Q: What chemical problem does this site on a gammaproteobacterial YdhG-like domain-containing protein pose for a minibinder?

A: It mixes aromatic and aliphatic surface with lysines, arginines and exposed backbone, so a binder must cover greasy patches without stranding polar groups. Both the structures and the binding changes discussed here come from computation, not measurement.

Q: Here is the target: MKPTIESYLASLADDRQPAMTKLRSAIVNNLPSGFEEIMENMPSYVVPLSLFPAGYHCTPNTPLPFISFASQKNFVALYHFGMYADQELKDWFVAEYPKHMKTKLDMGKSCVRFKKPDQIPFELIAELAARRTVDEWLACYQNVKPR

And the starting binder, our first baseline: RFRAEVEVNLASLEDEDEPIEVVSVEVDIDDDGDDENLAALEVEVGDDLETVTFVFEADDYEDGDEILAVVFIDLSDGSIYFIPAQVRLVEVER

Folding the sequences together gives this model.
């Protein structure tokens, strides 16, 4: 039996619950149609197997991931797998970040880290969540999966 | 120093006509003060091509810790792997 996103959010410390709830809302309210919200190890948004039966190359019978997020010990993390695969999207996000935030962008390949939960650019994250349709993500993914 | 491993399908590395190599392994874990993913110092692909073992340096952990991480693997053919996983850290000597 999988935990729910609601039970996951309810389990978080008081200083993380509002930020994580707002982060979920920014993503869910702005994702293009076709992505599915699931809860595995962390809240995640995937292309379901009903739309993409081939699935994710890393493990059998796994829906293709797009976005995940988690409350980590020292930061709130946003993982956007599109930014790992799609350099144009990543460049857009990096260029837009300082228009929304005075803090330095703390970003790895696809992971964006927010050490202060009251300093998260929810409007930018909403724009990011909306910027690729299922079909656009699938097209991009074909370029980075094994042949 | 810690060693961890992830399960992953690397069957593409069996292609002897066009050898494919692991270019990098990085892990995103909670490591206070760092701006970037932690890059693996050592990488070993299992003989069955279904695991990757890697060594990295991180502060504030102990032998046997189990943590939620995201592991990133780049291959020389341009394919990428992003693996959310619960990993167990094994402390190793330098």
């Amino acid at each position: 039996m999988k935990p729910t996103i609601e039970s996951y959010l309810a389990s978080l410390a008081d200083d993380r619950q509002p930020a994580m709830t707002k982060l979920r809302s920014a993503i869910v309210n702005n994702l293009p149609s076709g992505f599915e919200e699931i809860m595995e190890n962390m809240p995640s948004y995937v292309v379901p197997l009903s739309l993409f039966p081939a699935g994710y190359h890393c493990t059998p019978n796994t829906p293709l991931p797009f976005i995940s997020f988690a409350s980590q010990k020292n930061f709130v993390a946003l993982y956007h797998f599109g930014m790992y695969a799609d350099q144009e999207l990543k460049d857009w996000f990096v260029a837009e970040y300082p228009k929304h935030m005075k803090t330095k962008l703390d970003m790895g390949k696809s992971c964006v880290r927010f050490k202060k939960p009251d300093q998260i650019p929810f409007e930018l994250i909403a724009e990011l969540a909306a910027r690729r349709t299922v079909d656009e993500w699938l097209a991009c993914y074909q370029n980075v999966k094994p042949r | 120093r810690f060693r961890a491993e992830v399960e992953v399908n690397l069957a593409s590395l069996e292609d002897e006509d066009e050898p494919i190599e692991v270019v990098s392994v990085e892990v995103d874990i909670d490591d206070d003060g760092d701006d970037e993913n932690l890059a693996a110092l050592e990488v070993e692909v299992g003989d069955d091509l279904e695991t990757v073992t890697f060594v990295f340096e991180a502060d504030d952990y102990e032998d046997g810790d189990e943590i939620l991480a995201v592991v990133f693997i780049d291959l020389s053919d341009g394919s990428i792997y992003f693996i959310p996983a619960q990993v167990r850290l094994v402390e190793v000597e330098r």

Does D30V cost us anything in binding?

A: Yes, binding is predicted to weaken. The binder's loop residue D30 hydrogen-bonds to target N74 and lies against K73 and F75. Valine cannot make such side-chain bonds, which may explain the loss, but the variant has no reliable pose to check.

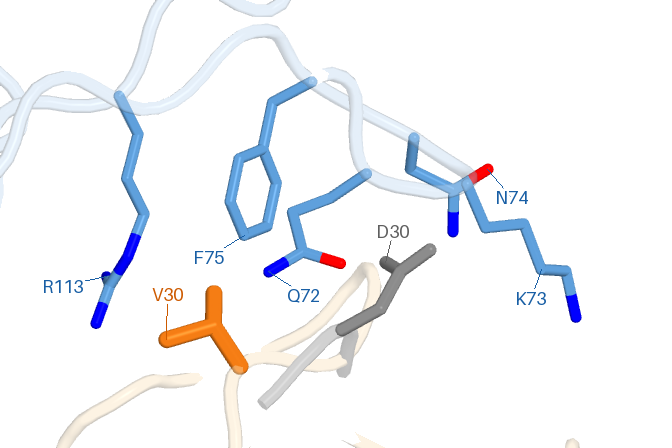
D30V, overlaid on the earlier pose near target K73, N74 and F75, with the old side chain gray, the new one orange and target residues blue. Each close-up shows one of several predicted models, with close polar atoms joined by dashes; the text counts only contacts that most of the models share.

Q: Compare D34W with the baseline: which binds more tightly?

A: The baseline, as modelled. Binder D34, in the same loop, only grazes target D106, R113 and K115. A bulky indole may suit this charged neighborhood poorly, though the variant's placement is too uncertain to say.

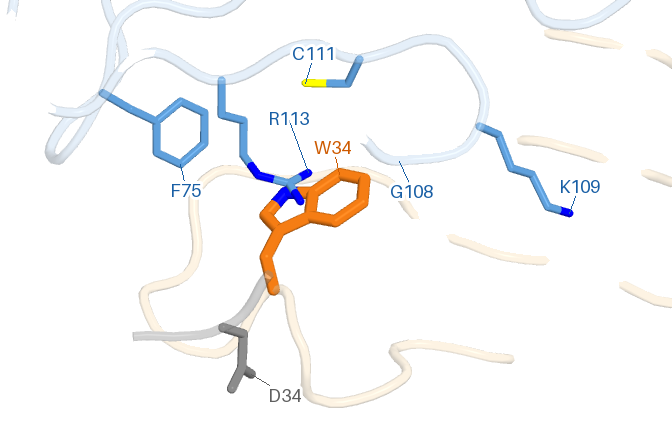
D34W with target F75, K109 and R113.

Q: Give a verdict on Y81L+F82Y: tighter, looser or the same?

A: Much looser, in the prediction. On the binder's sixth strand, Y81 rests on target H57 and C58, while F82 nestles among target P65, F81 and Y84. Losing one ring or pushing a hydroxyl into a greasy pocket could each hurt. No dependable pose emerges, and neither substitution is isolated.

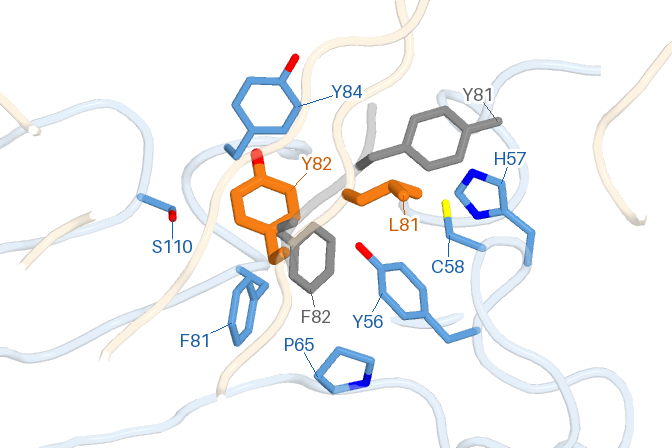
Y81L+F82Y with target H57, C58, P65, F81 and Y84.

Q: Is there a price for L68M+G78L?

A: No, predicted binding holds. On the binder's fifth strand, methionine keeps L68's contact with target N41 and M42 and adds a backbone hydrogen bond to Q72. Binder G78 only skims target V144, and leucine there finds no lasting partner. The pair seems tolerated, but the baseline stays.

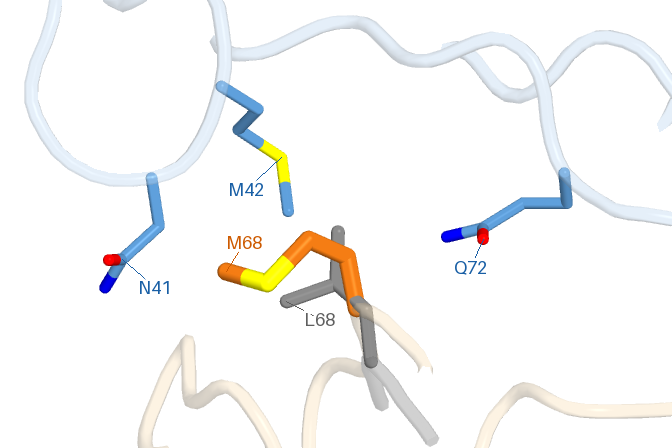
L68M with target N41, M42 and Q72.

Q: Which holds the target better, V8L or the baseline?

A: Neither; the predictions look equivalent. Binder V8 leans on target C58 from a loop, and the longer leucine merely brushes it, suggesting that this contact matters little. The substitution is not kept.

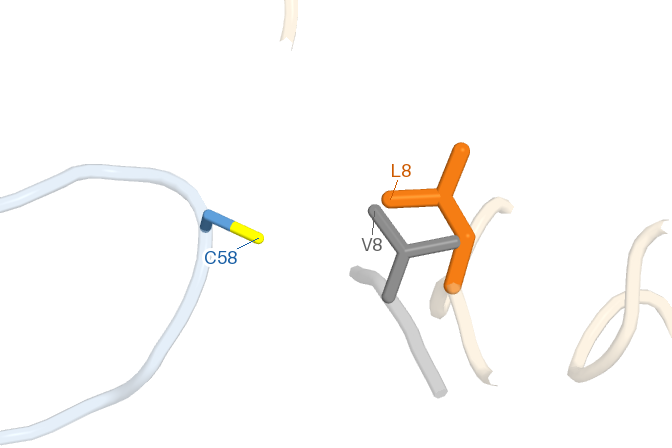
V8L beside target C58.

Q: What is the verdict on D35G+Q86I?

A: Much tighter by prediction, and the pair enters the baseline. Binder position 35 keeps its backbone hydrogen bond to target R113 and gains another to G108, perhaps because glycine lets the loop bend more freely. Nearby, binder N37 also engages G108. On the sixth strand, Q86 has no consistent partner, whereas isoleucine packs against target N41. Either substitution could be responsible.

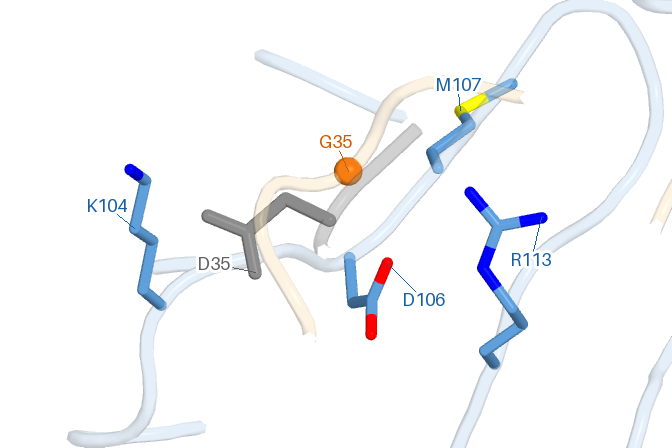
D35G with target D106, M107 and R113.

Q: Does I80M+F82M sacrifice any binding?

A: Yes, the computed loss is large. Binder I80 fits against target F81, Y84, A85 and V144, and binder F82 sits among the target's aromatic rings. Methionines are still hydrophobic but more flexible, so shape probably matters here. Without a trustworthy pose, that remains an inference about the pair.

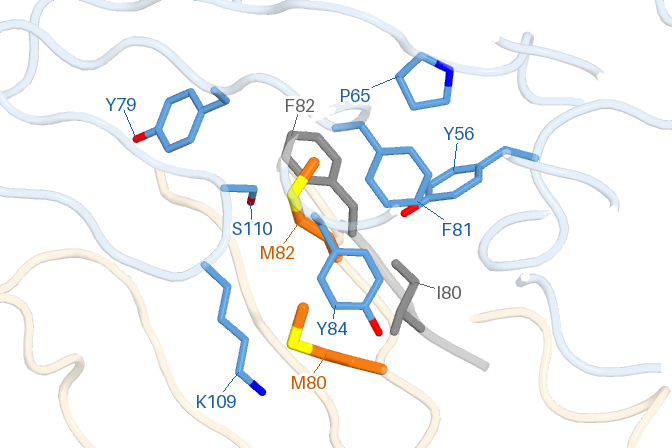
I80M+F82M with target Y79, F81 and Y84.

Q: Between G33T and the baseline, which binds more tightly?

A: The baseline is expected to. Binder G33 lightly touches target D106 and K115, while threonine brushes N74 instead. Farther off, binder N9 loses its hydrogen bonds to the backbone of target H57 and C58, and binder E26 its salt bridge to K109. A branched residue may reshape the loop and shift the binder.

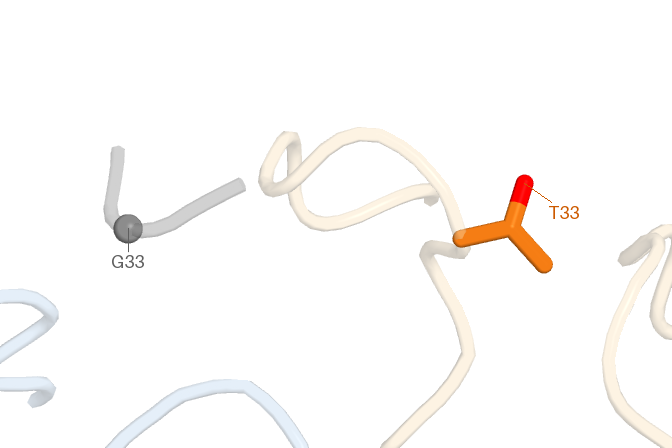
G33T, with the old binder overlaid on the new pose and no target residue near enough to draw.

Q: Is N9D+G33T tighter, looser or the same?

A: Looser, according to the prediction. Aspartate gives up binder N9's loop contacts with target H57 and C58. Binder T33 makes a backbone hydrogen bond to target K115, but the E26 salt bridge again disappears. Since G33T alone already scores as a loss, N9D's share is unclear.

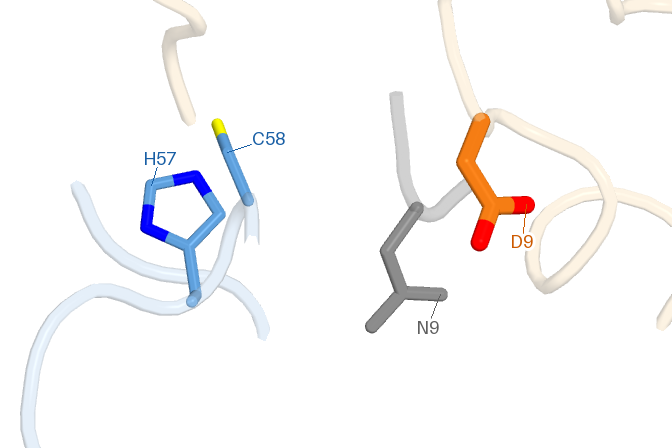
N9D with target H57 and C58.

Q: Does E26S cost us anything?

A: Yes, predicted binding falls sharply. From the binder's second strand, E26 lies along target K109 and forms a salt bridge with it. Serine is short and uncharged and makes no stable contact, while binder N37 also lets go of target G108. Glutamate's reach and charge probably both help.

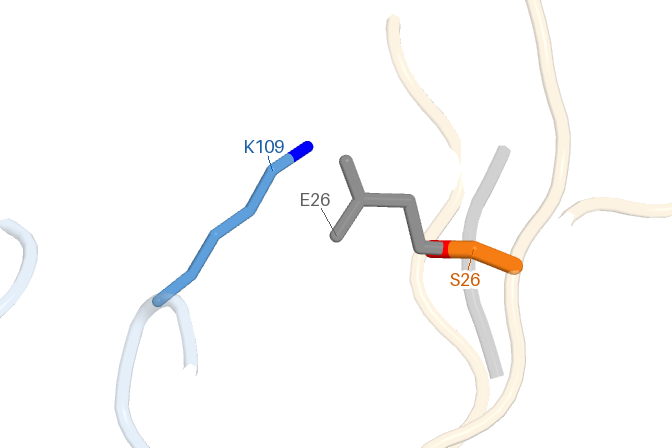
E26S beside target K109.

Q: Set V8A+I80L against the baseline: which is the tighter binder?

A: The variant, as computed, so both substitutions carry forward. Binder position 8 remains at the fringe of target C58. Leucine at 80 keeps the backbone hydrogen bonds to target H57 and V144 and still packs against Y84, A85 and V144, though no longer F81. Binder D74 now leans on target Y84, and binder F82 on P65. This may reflect better seating, but neither substitution can claim it alone.

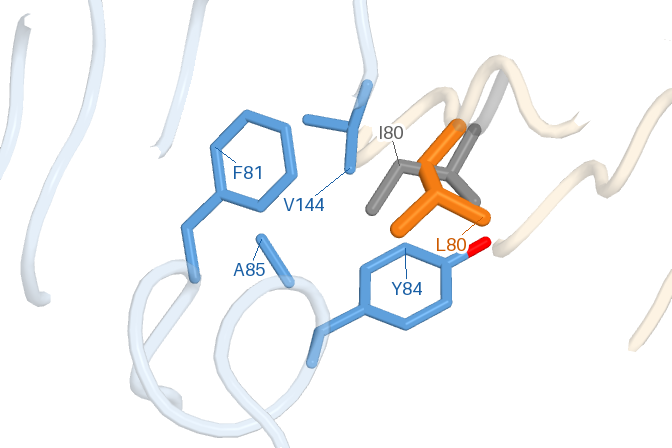
I80L with target F81, Y84, A85 and V144.

Q: And the verdict on F72Y?

A: Predicted to be tighter, and it joins the baseline. The binder's fifth-strand F72 packs against target Y84, K109 and C111. Tyrosine retains Y84 and K109, trades C111 for S110, and hydrogen-bonds to that serine's side chain and backbone. The added hydroxyl seems to find a ready partner, outweighing losses such as binder D28's contact with target Y79.

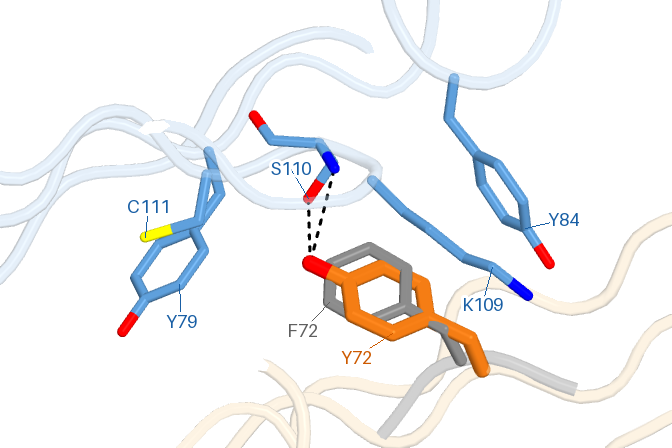
F72Y with target Y84, K109, S110 and C111.

Q: Do we give up binding with E26S+D28S?

A: Yes, modelled binding drops. These second-strand acids form salt bridges, binder E26 with target K109 and binder D28 with R113. The serines form neither, although S28 still touches target C111. Lost charge pairing is the likely cause. The drop is smaller than for E26S alone, but the baseline has changed, so this does not show that D28S helps.

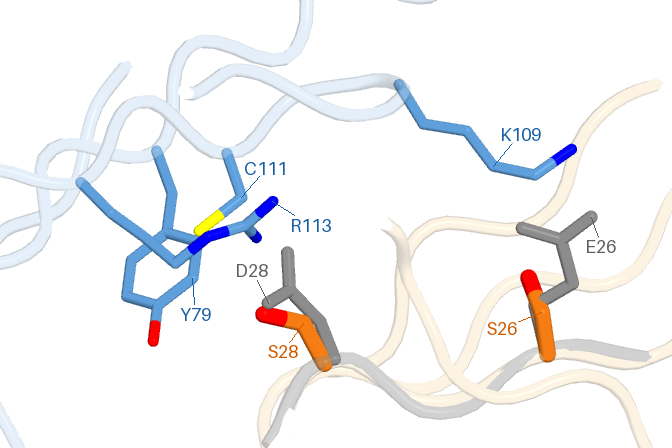
E26S+D28S with target K109, C111 and R113.

Q: Which binds more tightly, D74G+Y81L or the baseline?

A: The baseline, by a wide predicted margin. On the binder's fifth strand, D74 hydrogen-bonds to target Y84 and pairs with K109, which glycine cannot do. Leucine removes the ring that covers target H57 and C58. The variant has no credible pose, and although Y81L has appeared in an earlier large loss, it had company there too.

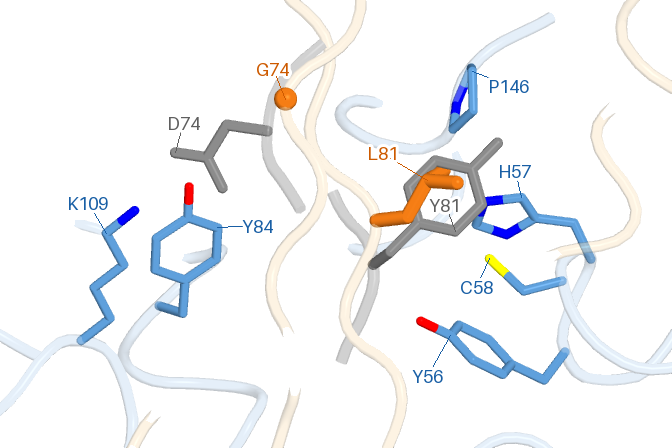
D74G+Y81L with target H57, C58, Y84 and K109.

Q: How does E26R+L68A come out: tighter, looser or unchanged?

A: Looser, in the model. Arginine still lies against target K109 but puts positive charge beside positive charge. Alanine at binder 68 keeps the backbone bond to target Q72 and touches N41 instead of M42. Binder D28 and N37 also lose their bonds to target R113. Repulsion is plausible, though the smaller side chain at 68 may contribute.

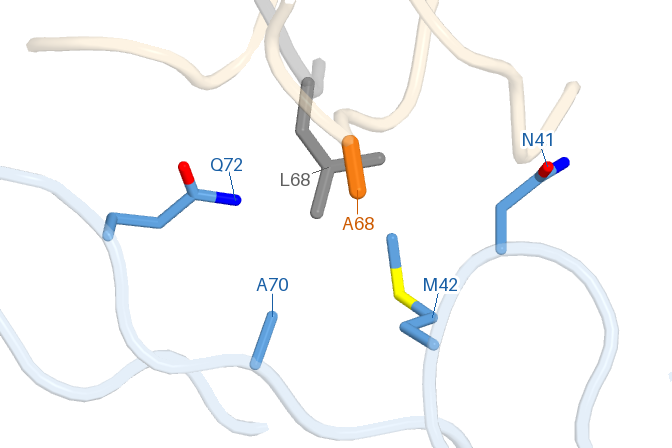
L68A with target N41, M42, A70 and Q72.

Q: Does E26Y+F82S carry a cost?

A: Yes, a large one is predicted, and the binder docks differently. Tyrosine at 26 finds no lasting replacement for the salt bridge to target K109. Serine at 82 leaves the pocket formed by target P65, Y79, F81 and Y84, and its backbone bonds to Q72 instead of Y56. Removing a charge pair and an aromatic anchor together probably unseats the binder.

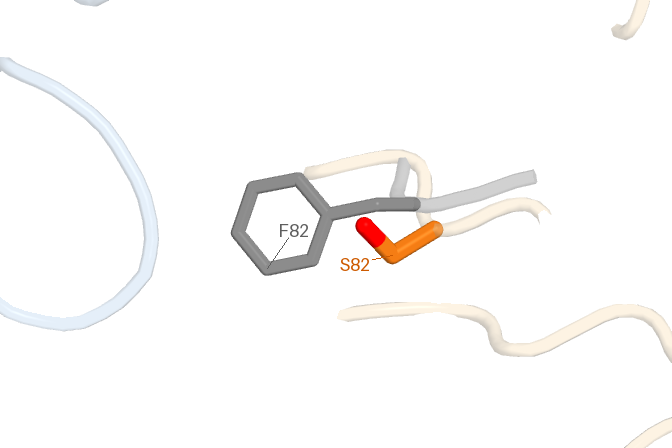
F82S, with the old binder overlaid on the new pose and no target residue near enough to draw.

Q: Which design is best overall?

A: The one carrying V8A+D35G+F72Y+I80L+Q86I, which has a confidently modelled interface and is predicted to bind far better than the start: RFRAEVEANLASLEDEDEPIEVVSVEVDIDDDGDGENLAALEVEVGDDLETVTFVFEADDYEDGDEILAVVYIDLSDGSLYFIPAIVRLVEVER

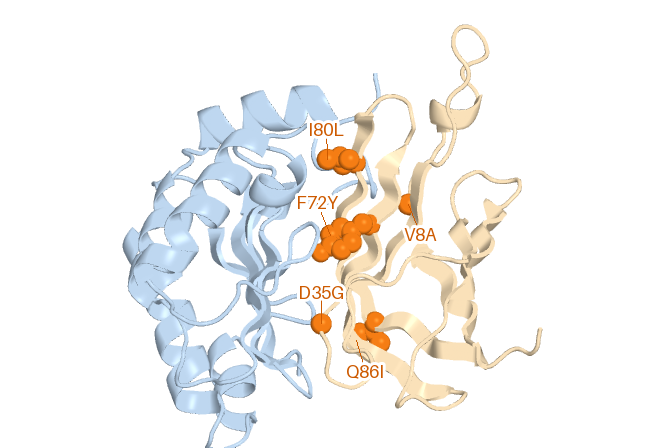
The final complex, with the target pale blue, the binder pale orange and side chains that differ from the start as orange spheres.

Q: What does this target want from a binder?

A: The predictions favor a well-shaped hydrophobic center around target Y84, with leucine at binder 80 and the rings of binder Y81 and F82, though these were only changed in pairs. Backbone hydrogen bonds to target Y56, H57 and V144 hold that strand in place. At binder 72, they favor tyrosine, whose hydroxyl can pair with target S110.

Around this center they favor acids: binder E26 and D74 facing target K109, and binder D28 facing R113, with the most direct evidence for E26. They also favor glycine at binder 33, and the pairing of glycine at 35 with isoleucine at 86. Binder positions 8 and 78 look more forgiving.

They argue against removing or reversing those charges, shrinking the central rings, or putting hydrophobic side chains such as valine at 30 or tryptophan at 34 into the binder's polar loop.